# Side-chain changes in a minibinder against IscA

The target was the iron-binding protein IscA from Pseudomonadota.

Target sequence: MGSITITESAAKHVAAQLAGRGKGLGIRLGVTTSGCSGMAYVLEFVDEPAPEDEVFENHGVKVFIDPKSLVYLDGTELDFVREGLNEGLQFRNPNVSAECGCGESFTV

Starting binder sequence: EERFYFLSPKLRRKFAKEIIKKTGSKRKARFGANLNNYLFYMSRKEVIKKAKKYGITEKDVDELKEMFKEFVKRIKEENQ

Backbone model:
């Protein structure tokens, strides 16, 4: 069951970046977290597979997930958005609370 | 070879507030809070062209990139 997905639009942009590099098997996703449910997503291009990474594939693009990050990224959809200043890759992560209030510091 | 960082909405808002605090400019904050997205798939020339539409100079773009690097560094240090 694929728990990480990438839309066709996002996959096209990732594939274009790989083609521009002239190499790469796909992308690796990870996270770094901060207190109040704040996250920074880390994206790297993968030239050599890591033996412990989980691999998901959509639209011909492989997404490698660091095992320690999988709990935070499970169910995430990677999309590409074109809305003026909000142009670029977007992480739609169901594990991130839409509101940070007392008692809602993390939802995983 | 290169790592790209994408901020969740809460961290993005925090970074935007830091830009306002340092520069006094909401325009720089709105552009700067999204700059990491542009850097993933745009060339420097394309980023500068987009920035100029919002009154953001090439020097401003370079400053915002440095602020972003510093912001990410602090997040990583806080996560240790």
């Amino acid at each position: 069951m694929g728990s990480i997905t990438i839309t066709e639009s996002a996959a096209k942009h990732v594939a274009a970046q790989l083609a521009g590099r002239g190499k790469g098997l796909g992308i690796r996703l990870g996270v770094t977290t901060s207190g109040c449910s704040g996250m920074a997503y880390v994206l790297e291009f993968v030239d050599e597979p890591a033996p412990e990474d989980e691999v998901f594939e959509n639209h011909g693009v492989k997404v490698f997930i660091d095992p320690k990050s999988l709990v935070y990224l499970d169910g995430t959809e990677l999309d590409f958005v074109r809305e003026g200043l909000n142009e670029g890759l977007q992480f739609r992560n169901p594990n991130v609370s839409a509101e940070c209030g007392c008692g809602e510091s993390f939802t995983v | 070879e290169e790592r790209f960082y994408f901020l969740s909405p809460k961290l993005r808002r925090k970074f935007a507030k830091e830009i306002i605090k340092k520069t006094g400019s909401k325009r720089k904050a709105r552009f700067g809070a999204n700059l990491n997205n542009y850097l993933f798939y745009m060339s420097r020339k394309e980023v500068i062209k987009k920035a100029k539409k919002y009154g953001i100079t090439e020097k401003d773009v370079d400053e915002l990139k440095e602020m972003f690097k510093e912001f990410v560094k602090r997040i990583k240090e806080e996560n240790q």

All structures and binding changes described here were predicted by computation, not measured.

## 1. E2S

Binder Glu2, in the loop before the strand, grazed target Leu43, Glu44 and Phe45. E2S left predicted binding essentially unmoved, and the starting design was retained. Serine made the same faint contacts and added one with target Arg21, suggesting that the glutamate had contributed little.

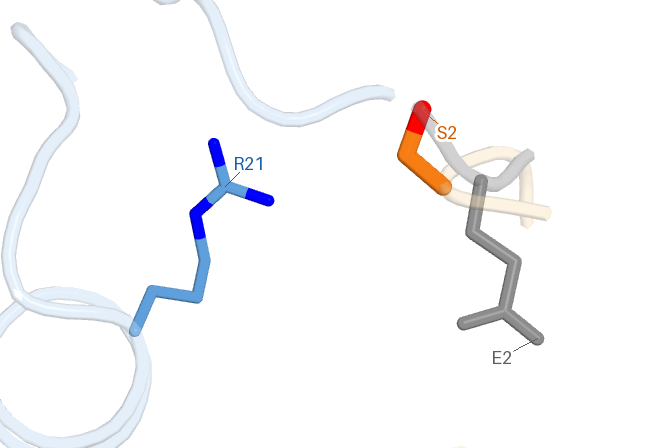
E2S beside target Arg21, with the old side chain in gray, the new one in orange and the target in blue. Throughout, dashed lines are the polar contacts of just the one model drawn; only those that persist from model to model count as bonds in the text.

## 2. K10I

Lys10, in the binder's first helix, rested against target Ser37 and Cys100. The K10I variant was predicted to bind about as strongly as the starting design and was not kept. Isoleucine preserved both contacts and also reached target Ala98, so neither the positive charge nor the extra packing appeared to matter much.

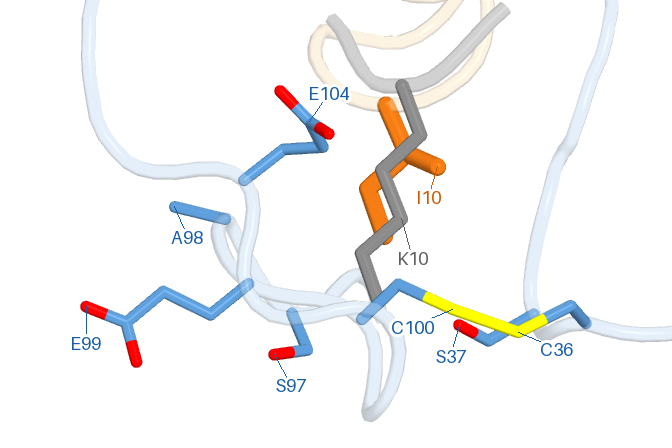
K10I with target Cys36, Ser37, Ala98 and Cys100.

## 3. Y41L

Binder Tyr41, in the second helix, lay against target Phe80, Glu87 and Gly88 and hydrogen-bonded to Glu87. If Y41L were made, the model indicated, binding would hardly change, so tyrosine stayed. Leucine contacted target His13, Phe80 and Glu87, and its backbone bonded to Gln17, while binder Asn37 engaged target Gly88 and Leu89. These gains may have offset the loss of the ring.

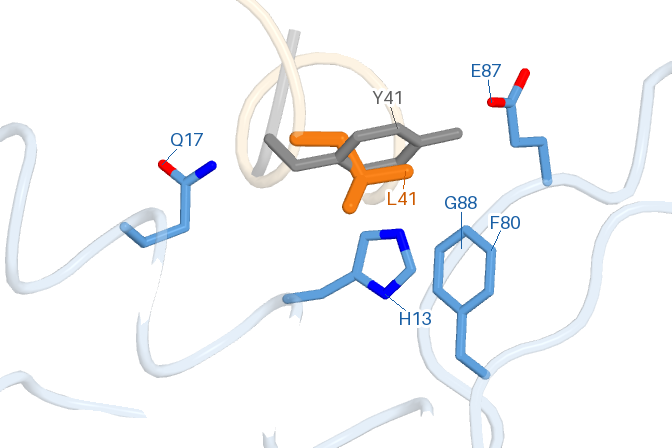
Y41L among target His13, Gln17, Phe80, Glu87 and Gly88.

## 4. E2R

E2R reversed the charge of binder Glu2, which lay at the fringe of target Leu43, Glu44 and Phe45. This binder was comparable to the starting design in predicted strength and was set aside. Arginine only brushed Leu43 and Glu44, forming no salt bridge, which again suggested that charge mattered little here.

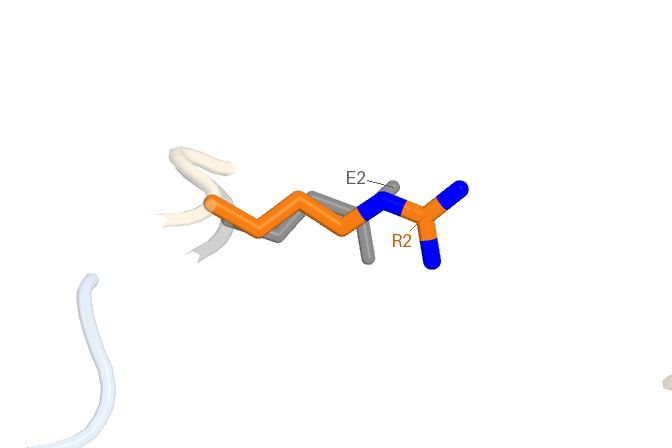
E2R, with no target residue near enough to be drawn.

## 5. L7K/L11K/F31M/Y41R

In the binder's strand, Leu7 lightly touched target Met39 and Ala40, while Leu11 in the first helix packed against Gly38, Met39 and Ala40. In the second helix, Phe31 grazed target Leu85, and Tyr41 met Phe80, Glu87 and Gly88. The predicted effect of the four mutations was much weaker binding, and they were discarded.

The variant could not be placed reliably on the target, so its contacts were unknown. Introducing three positive charges, two at packed positions, was a plausible cause, but no single mutation could be blamed.

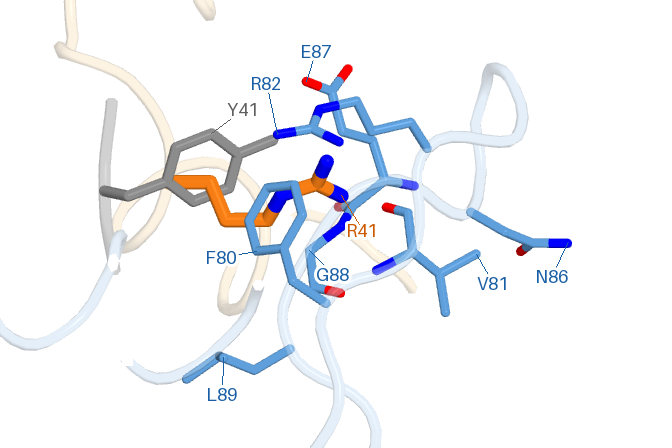
Y41R laid onto the earlier design's pose, near target Phe80, Arg82, Glu87 and Gly88.

## 6. Y41F

Y41F removed the hydroxyl from binder Tyr41, the residue that hydrogen-bonded to target Glu87 and lay beside Phe80. The mutation pushed predicted binding upward, making this the best design so far. Phenylalanine still packed against target Phe80, Glu87 and Gly88, without the hydrogen bond. A partly buried hydroxyl must give up contact with water, and that bond may not have repaid the cost.

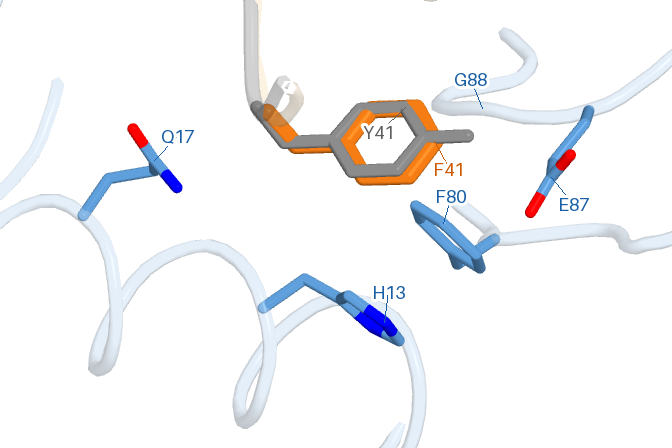
Y41F with target His13, Gln17, Phe80, Glu87 and Gly88.

## 7. F6V

Phe6, in the binder's strand, paired its backbone with target Tyr41 and set its ring among target Tyr41, Leu43, Leu89 and Phe91. The F6V variant was computed to bind far less strongly than the best design so far and was dropped.

Valine kept the backbone hydrogen bond but packed against only Leu43 and Phe91. Among other shifts, binder Phe40 lost contact with target Gln17. The smaller side chain probably left a hydrophobic pocket underfilled, a loss for which strand pairing could not compensate.

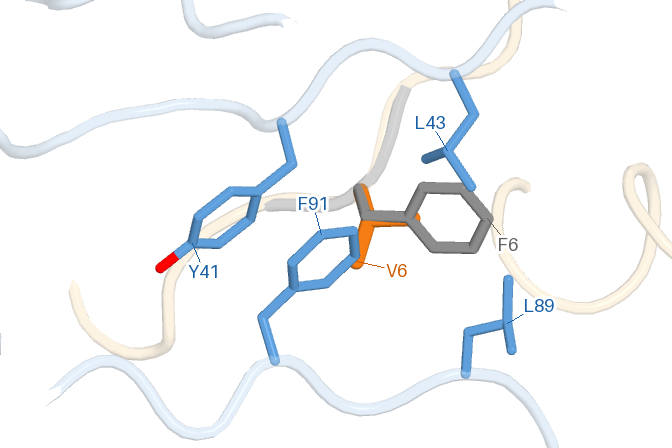
F6V among target Tyr41, Leu43, Leu89 and Phe91.

## 8. E78K

Glu78, in the binder's fourth helix, formed a hydrogen bond with target Ser34. With E78K, binding would be expected to suffer, and glutamate was retained. Lysine made only glancing contact with Ser34. A carboxylate can accept a hydrogen bond from serine whereas a charged lysine side chain cannot, which offered a likely explanation.

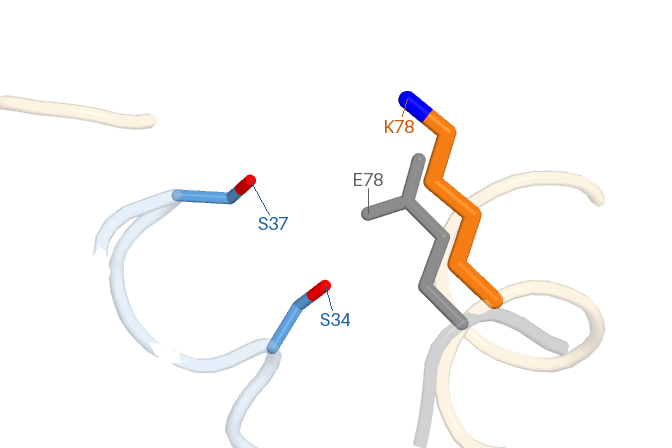
E78K beside target Ser34 and Ser37.

## 9. E2S/Y5I/R12K/N36P

Binder Glu2 skimmed target Leu43 and Glu44, and Tyr5 in the strand rested on Val42. Arg12 in the first helix grazed target Asn86 and Phe106, while Asn36 in the second had no lasting target contact. The binder with all four mutations was predicted to be stronger than the best design so far and replaced it.

Ser2 now made a backbone hydrogen bond with target Phe45, Ile5 still covered Val42, and neither Lys12 nor Pro36 steadily touched the target. Binder Lys10 and Phe40 gained contacts with target Gly38 and Val14, respectively, although binder Phe4 lost its packing against Leu43. Longer strand pairing may have helped, but E2S alone had been neutral, so the gain could be assigned only to the combination.

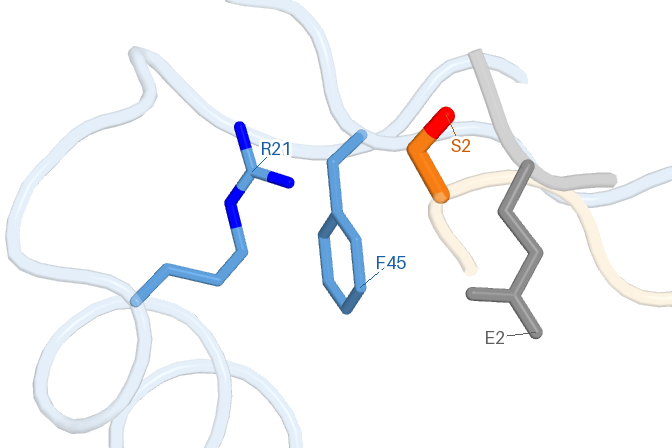
E2S with target Arg21 and Phe45.

## 10. N34I

Asn34, in the binder's second helix, leaned against Leu85 in a target loop. The computed effect of N34I was weaker binding, and it was not adopted. Isoleucine still touched Leu85, but binder Tyr38 lost both its packing and its hydrogen bond there, and binder Phe40 lost target Val14. The branched, nonpolar side chain may have disturbed how the helix sat against the loop.

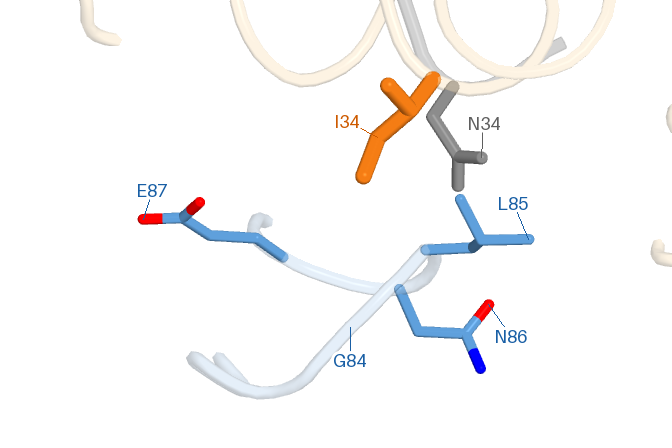
N34I beside target Gly84, Leu85, Asn86 and Glu87.

## 11. S8Y/K14S/F41W/N79Q

Binder Ser8, in the loop after the strand, hydrogen-bonded to the backbone of target Met39, and Lys14 in the first helix brushed Ser37. Binder Phe41 lay against target Phe80, Glu87 and Gly88, while Asn79 in the fourth helix bonded to the backbone of Thr33 and Ser34. Together, the mutations drove predicted binding sharply downward, and none was kept.

Tyr8 and Trp41 both touched more of the target, reaching Val31 and Val14, respectively, among other residues. However, Gln79 lost the hydrogen bonds, Ser14 had no stable contact, and binder Ser2 no longer paired with target Phe45. The larger rings may have gained their contacts at the expense of the fit elsewhere, although their effects were not isolated.

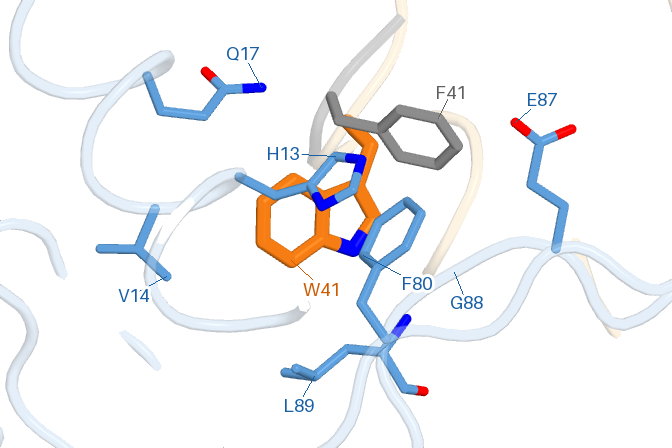
F41W among target His13, Val14, Gln17, Phe80 and Leu89.

## 12. F4Q/S8T/N37H/F40L

Phe4, in the binder's strand, paired with target Leu43 and packed against Phe45, while binder Ser8 bonded to Met39. In the second helix, Asn37 skimmed target Glu87, Gly88 and Leu89, and Phe40 contacted Val14, Gln17, Leu43, Phe45 and Leu89. The variant was modelled as binding far more weakly than the best design so far and was rejected.

Gln4 kept its backbone pairing but lost target Phe45, Thr8 lost the hydrogen bonds to Met39, and Leu40 packed against only Leu43 and Phe45. The salt bridge from binder Arg3 to target Glu44 also disappeared. His37 gained a bond to the backbone of target Leu89, but the combined loss of aromatic packing and polar contacts probably outweighed such gains.

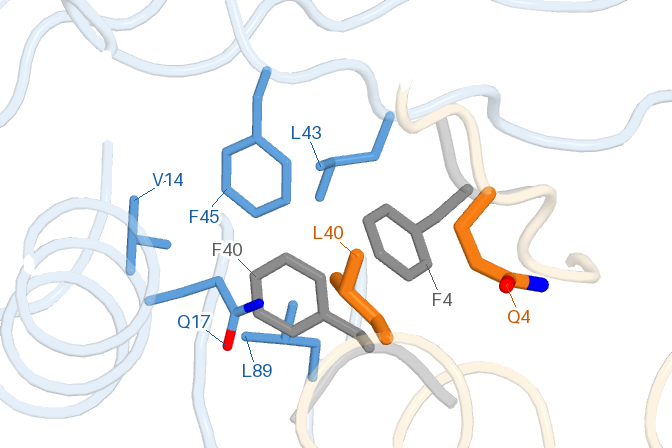
F40L and F4Q with target Val14, Gln17, Leu43, Phe45 and Leu89.

## 13. K73E

Lys73, in the binder's fourth helix, made no persistent contact with the target. If K73E were made, binding would be expected to stay about the same, and the mutation was not carried forward. Glutamate likewise found no partner, consistent with a position outside the interface.

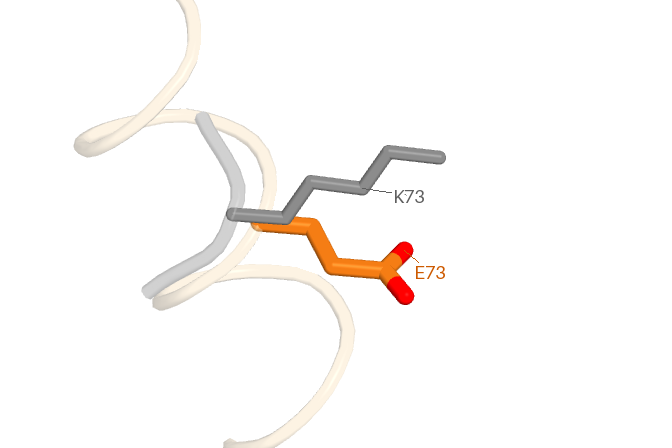
K73E, with no target residue close enough to be shown.

## 14. F4W

F4W enlarged the ring of binder Phe4, which rested on target Phe45 while its backbone paired with Leu43. The resulting binder was predicted to be weaker than the best design so far, so phenylalanine stayed. Tryptophan preserved both interactions, and local contacts therefore did not explain the decline. Binder Phe40 did lose target Val14, possibly because the larger ring shifted the packing around Phe45.

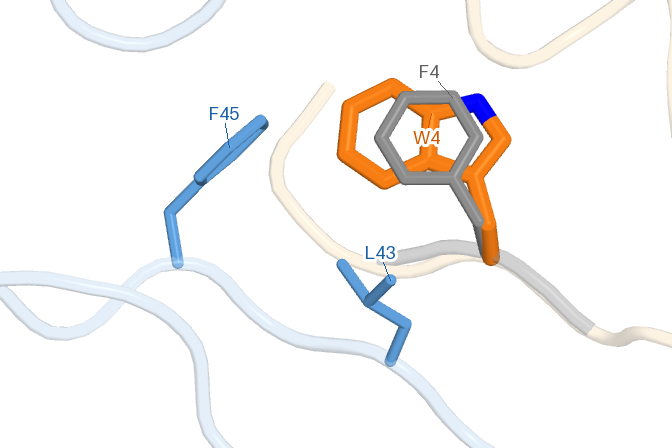
F4W beside target Leu43 and Phe45.

## 15. R30M

Arg30, in the binder's second helix, lay against target Leu85. The predicted effect of R30M was neither stronger nor weaker binding, and arginine was retained. Methionine only grazed Leu85, and binder Asn79 lost its bond to the backbone of target Thr33. Neither contact seemed decisive.

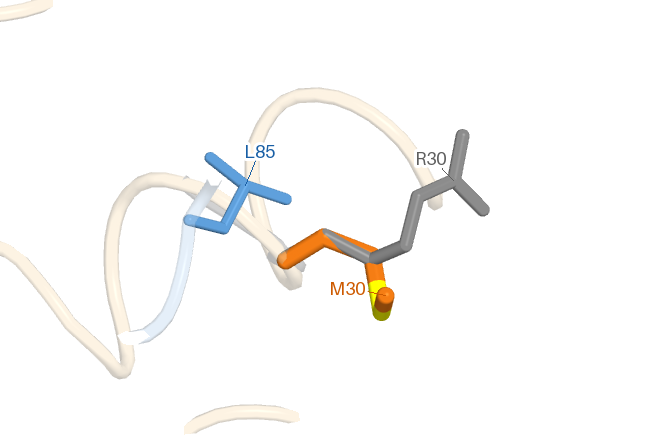
R30M beside target Leu85.

## 16. Y38H

Tyr38, also in the binder's second helix, hydrogen-bonded to the backbone of target Leu85 and packed against Leu85 and Glu87. Y38H moved predicted binding upward, and the variant became the best design so far.

Histidine itself scarcely met Leu85, and binder Ile5, Lys10 and Leu11 each lost a contact. Binder Asn34, however, now bonded to the backbone of target Leu85 and Glu87 and packed against Asn86. The smaller ring may have allowed Asn34, one helical turn away, to engage the loop more closely.

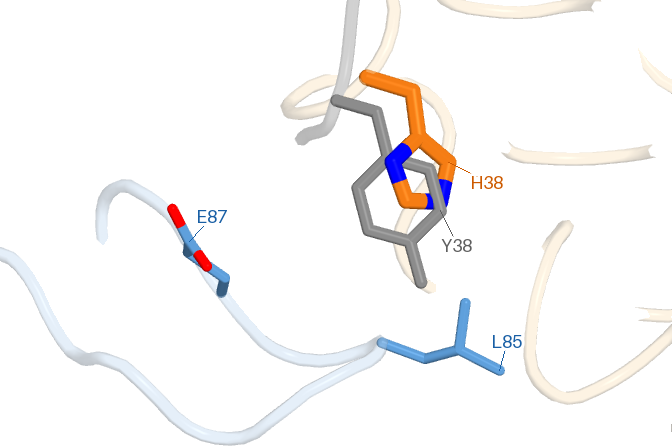
Y38H with target Leu85 and Glu87.

## 17. F6D/L11A/H38Q/E78L

Binder Phe6 sat among target Tyr41, Leu43, Leu89 and Phe91, and binder Leu11 covered Gly38, Met39 and Ala40. Binder His38 grazed target Leu85, while Glu78 now hydrogen-bonded to target Ser37. The variant was predicted to bind far less strongly than the best design so far and was discarded.

The binder shifted on the target. Asp6 retained only its backbone bond, and Ala11 and Leu78 lost steady contact, although Gln38 bonded to the backbone of target Leu85. Placing a carboxylate at a hydrophobic pocket was probably costly, in keeping with F6V, but the other mutations could also have contributed.

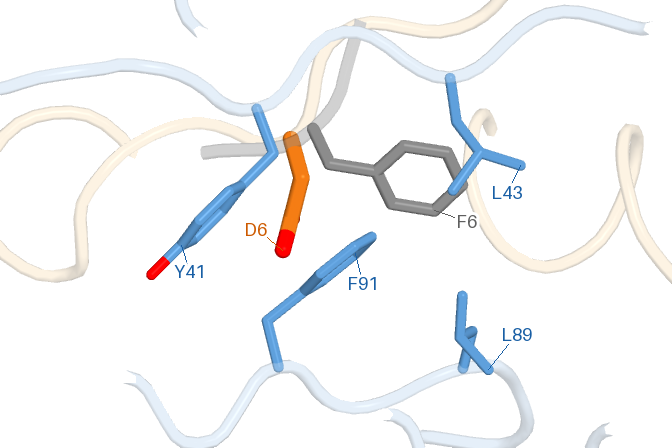
F6D among target Tyr41, Leu43, Leu89 and Phe91.

## The best design and what the predictions favored

Design 16 was the best overall. It carried E2S/Y5I/R12K/N36P/Y38H/Y41F, had a confidently modelled interface and was predicted to bind far better than the starting design.

Final sequence: ESRFIFLSPKLKRKFAKEIIKKTGSKRKARFGANLPNHLFFMSRKEVIKKAKKYGITEKDVDELKEMFKEFVKRIKEENQ

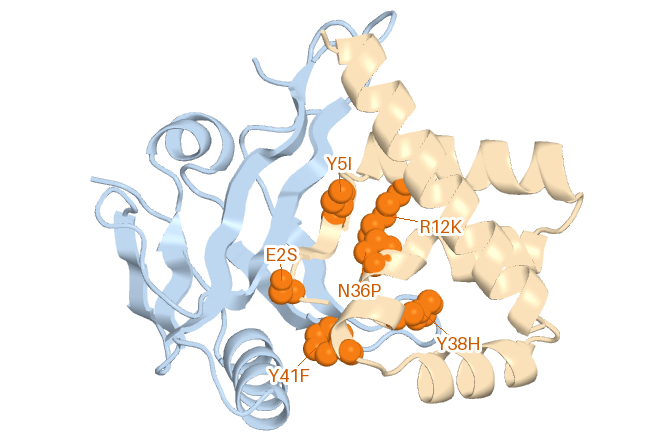
The final complex, with the target in pale blue, the binder in pale orange and side chains that differ from the start as orange spheres.

The predictions favored a binder whose residues 2, 4, 6 and 8 paired backbone to backbone with target Phe45, Leu43, Tyr41 and Met39. Phenylalanines at binder positions 4, 6, 40 and 41 covered the adjoining hydrophobic surface. Single mutations supported phenylalanine over valine at 6, over tryptophan at 4, and over tyrosine or leucine at 41. Support for binder Ser8, Leu11 and Phe40 rested on their contacts and on combined mutations.

Around this core, the predictions favored polar binder side chains: Asn34 and Asn37 against the backbone of target residues 85 to 89, with histidine nearby at 38, Glu78 and Asn79 against target residues 33 to 38, and Arg3 opposite target Glu44. Charge mattered little at binder positions 2, 10, 30 and 73. The changes to avoid were shrinking Phe6, enlarging Phe4, placing isoleucine at 34 and reversing the charge at 78, along with, less certainly, introducing charges or bulkier rings at positions that were already well packed.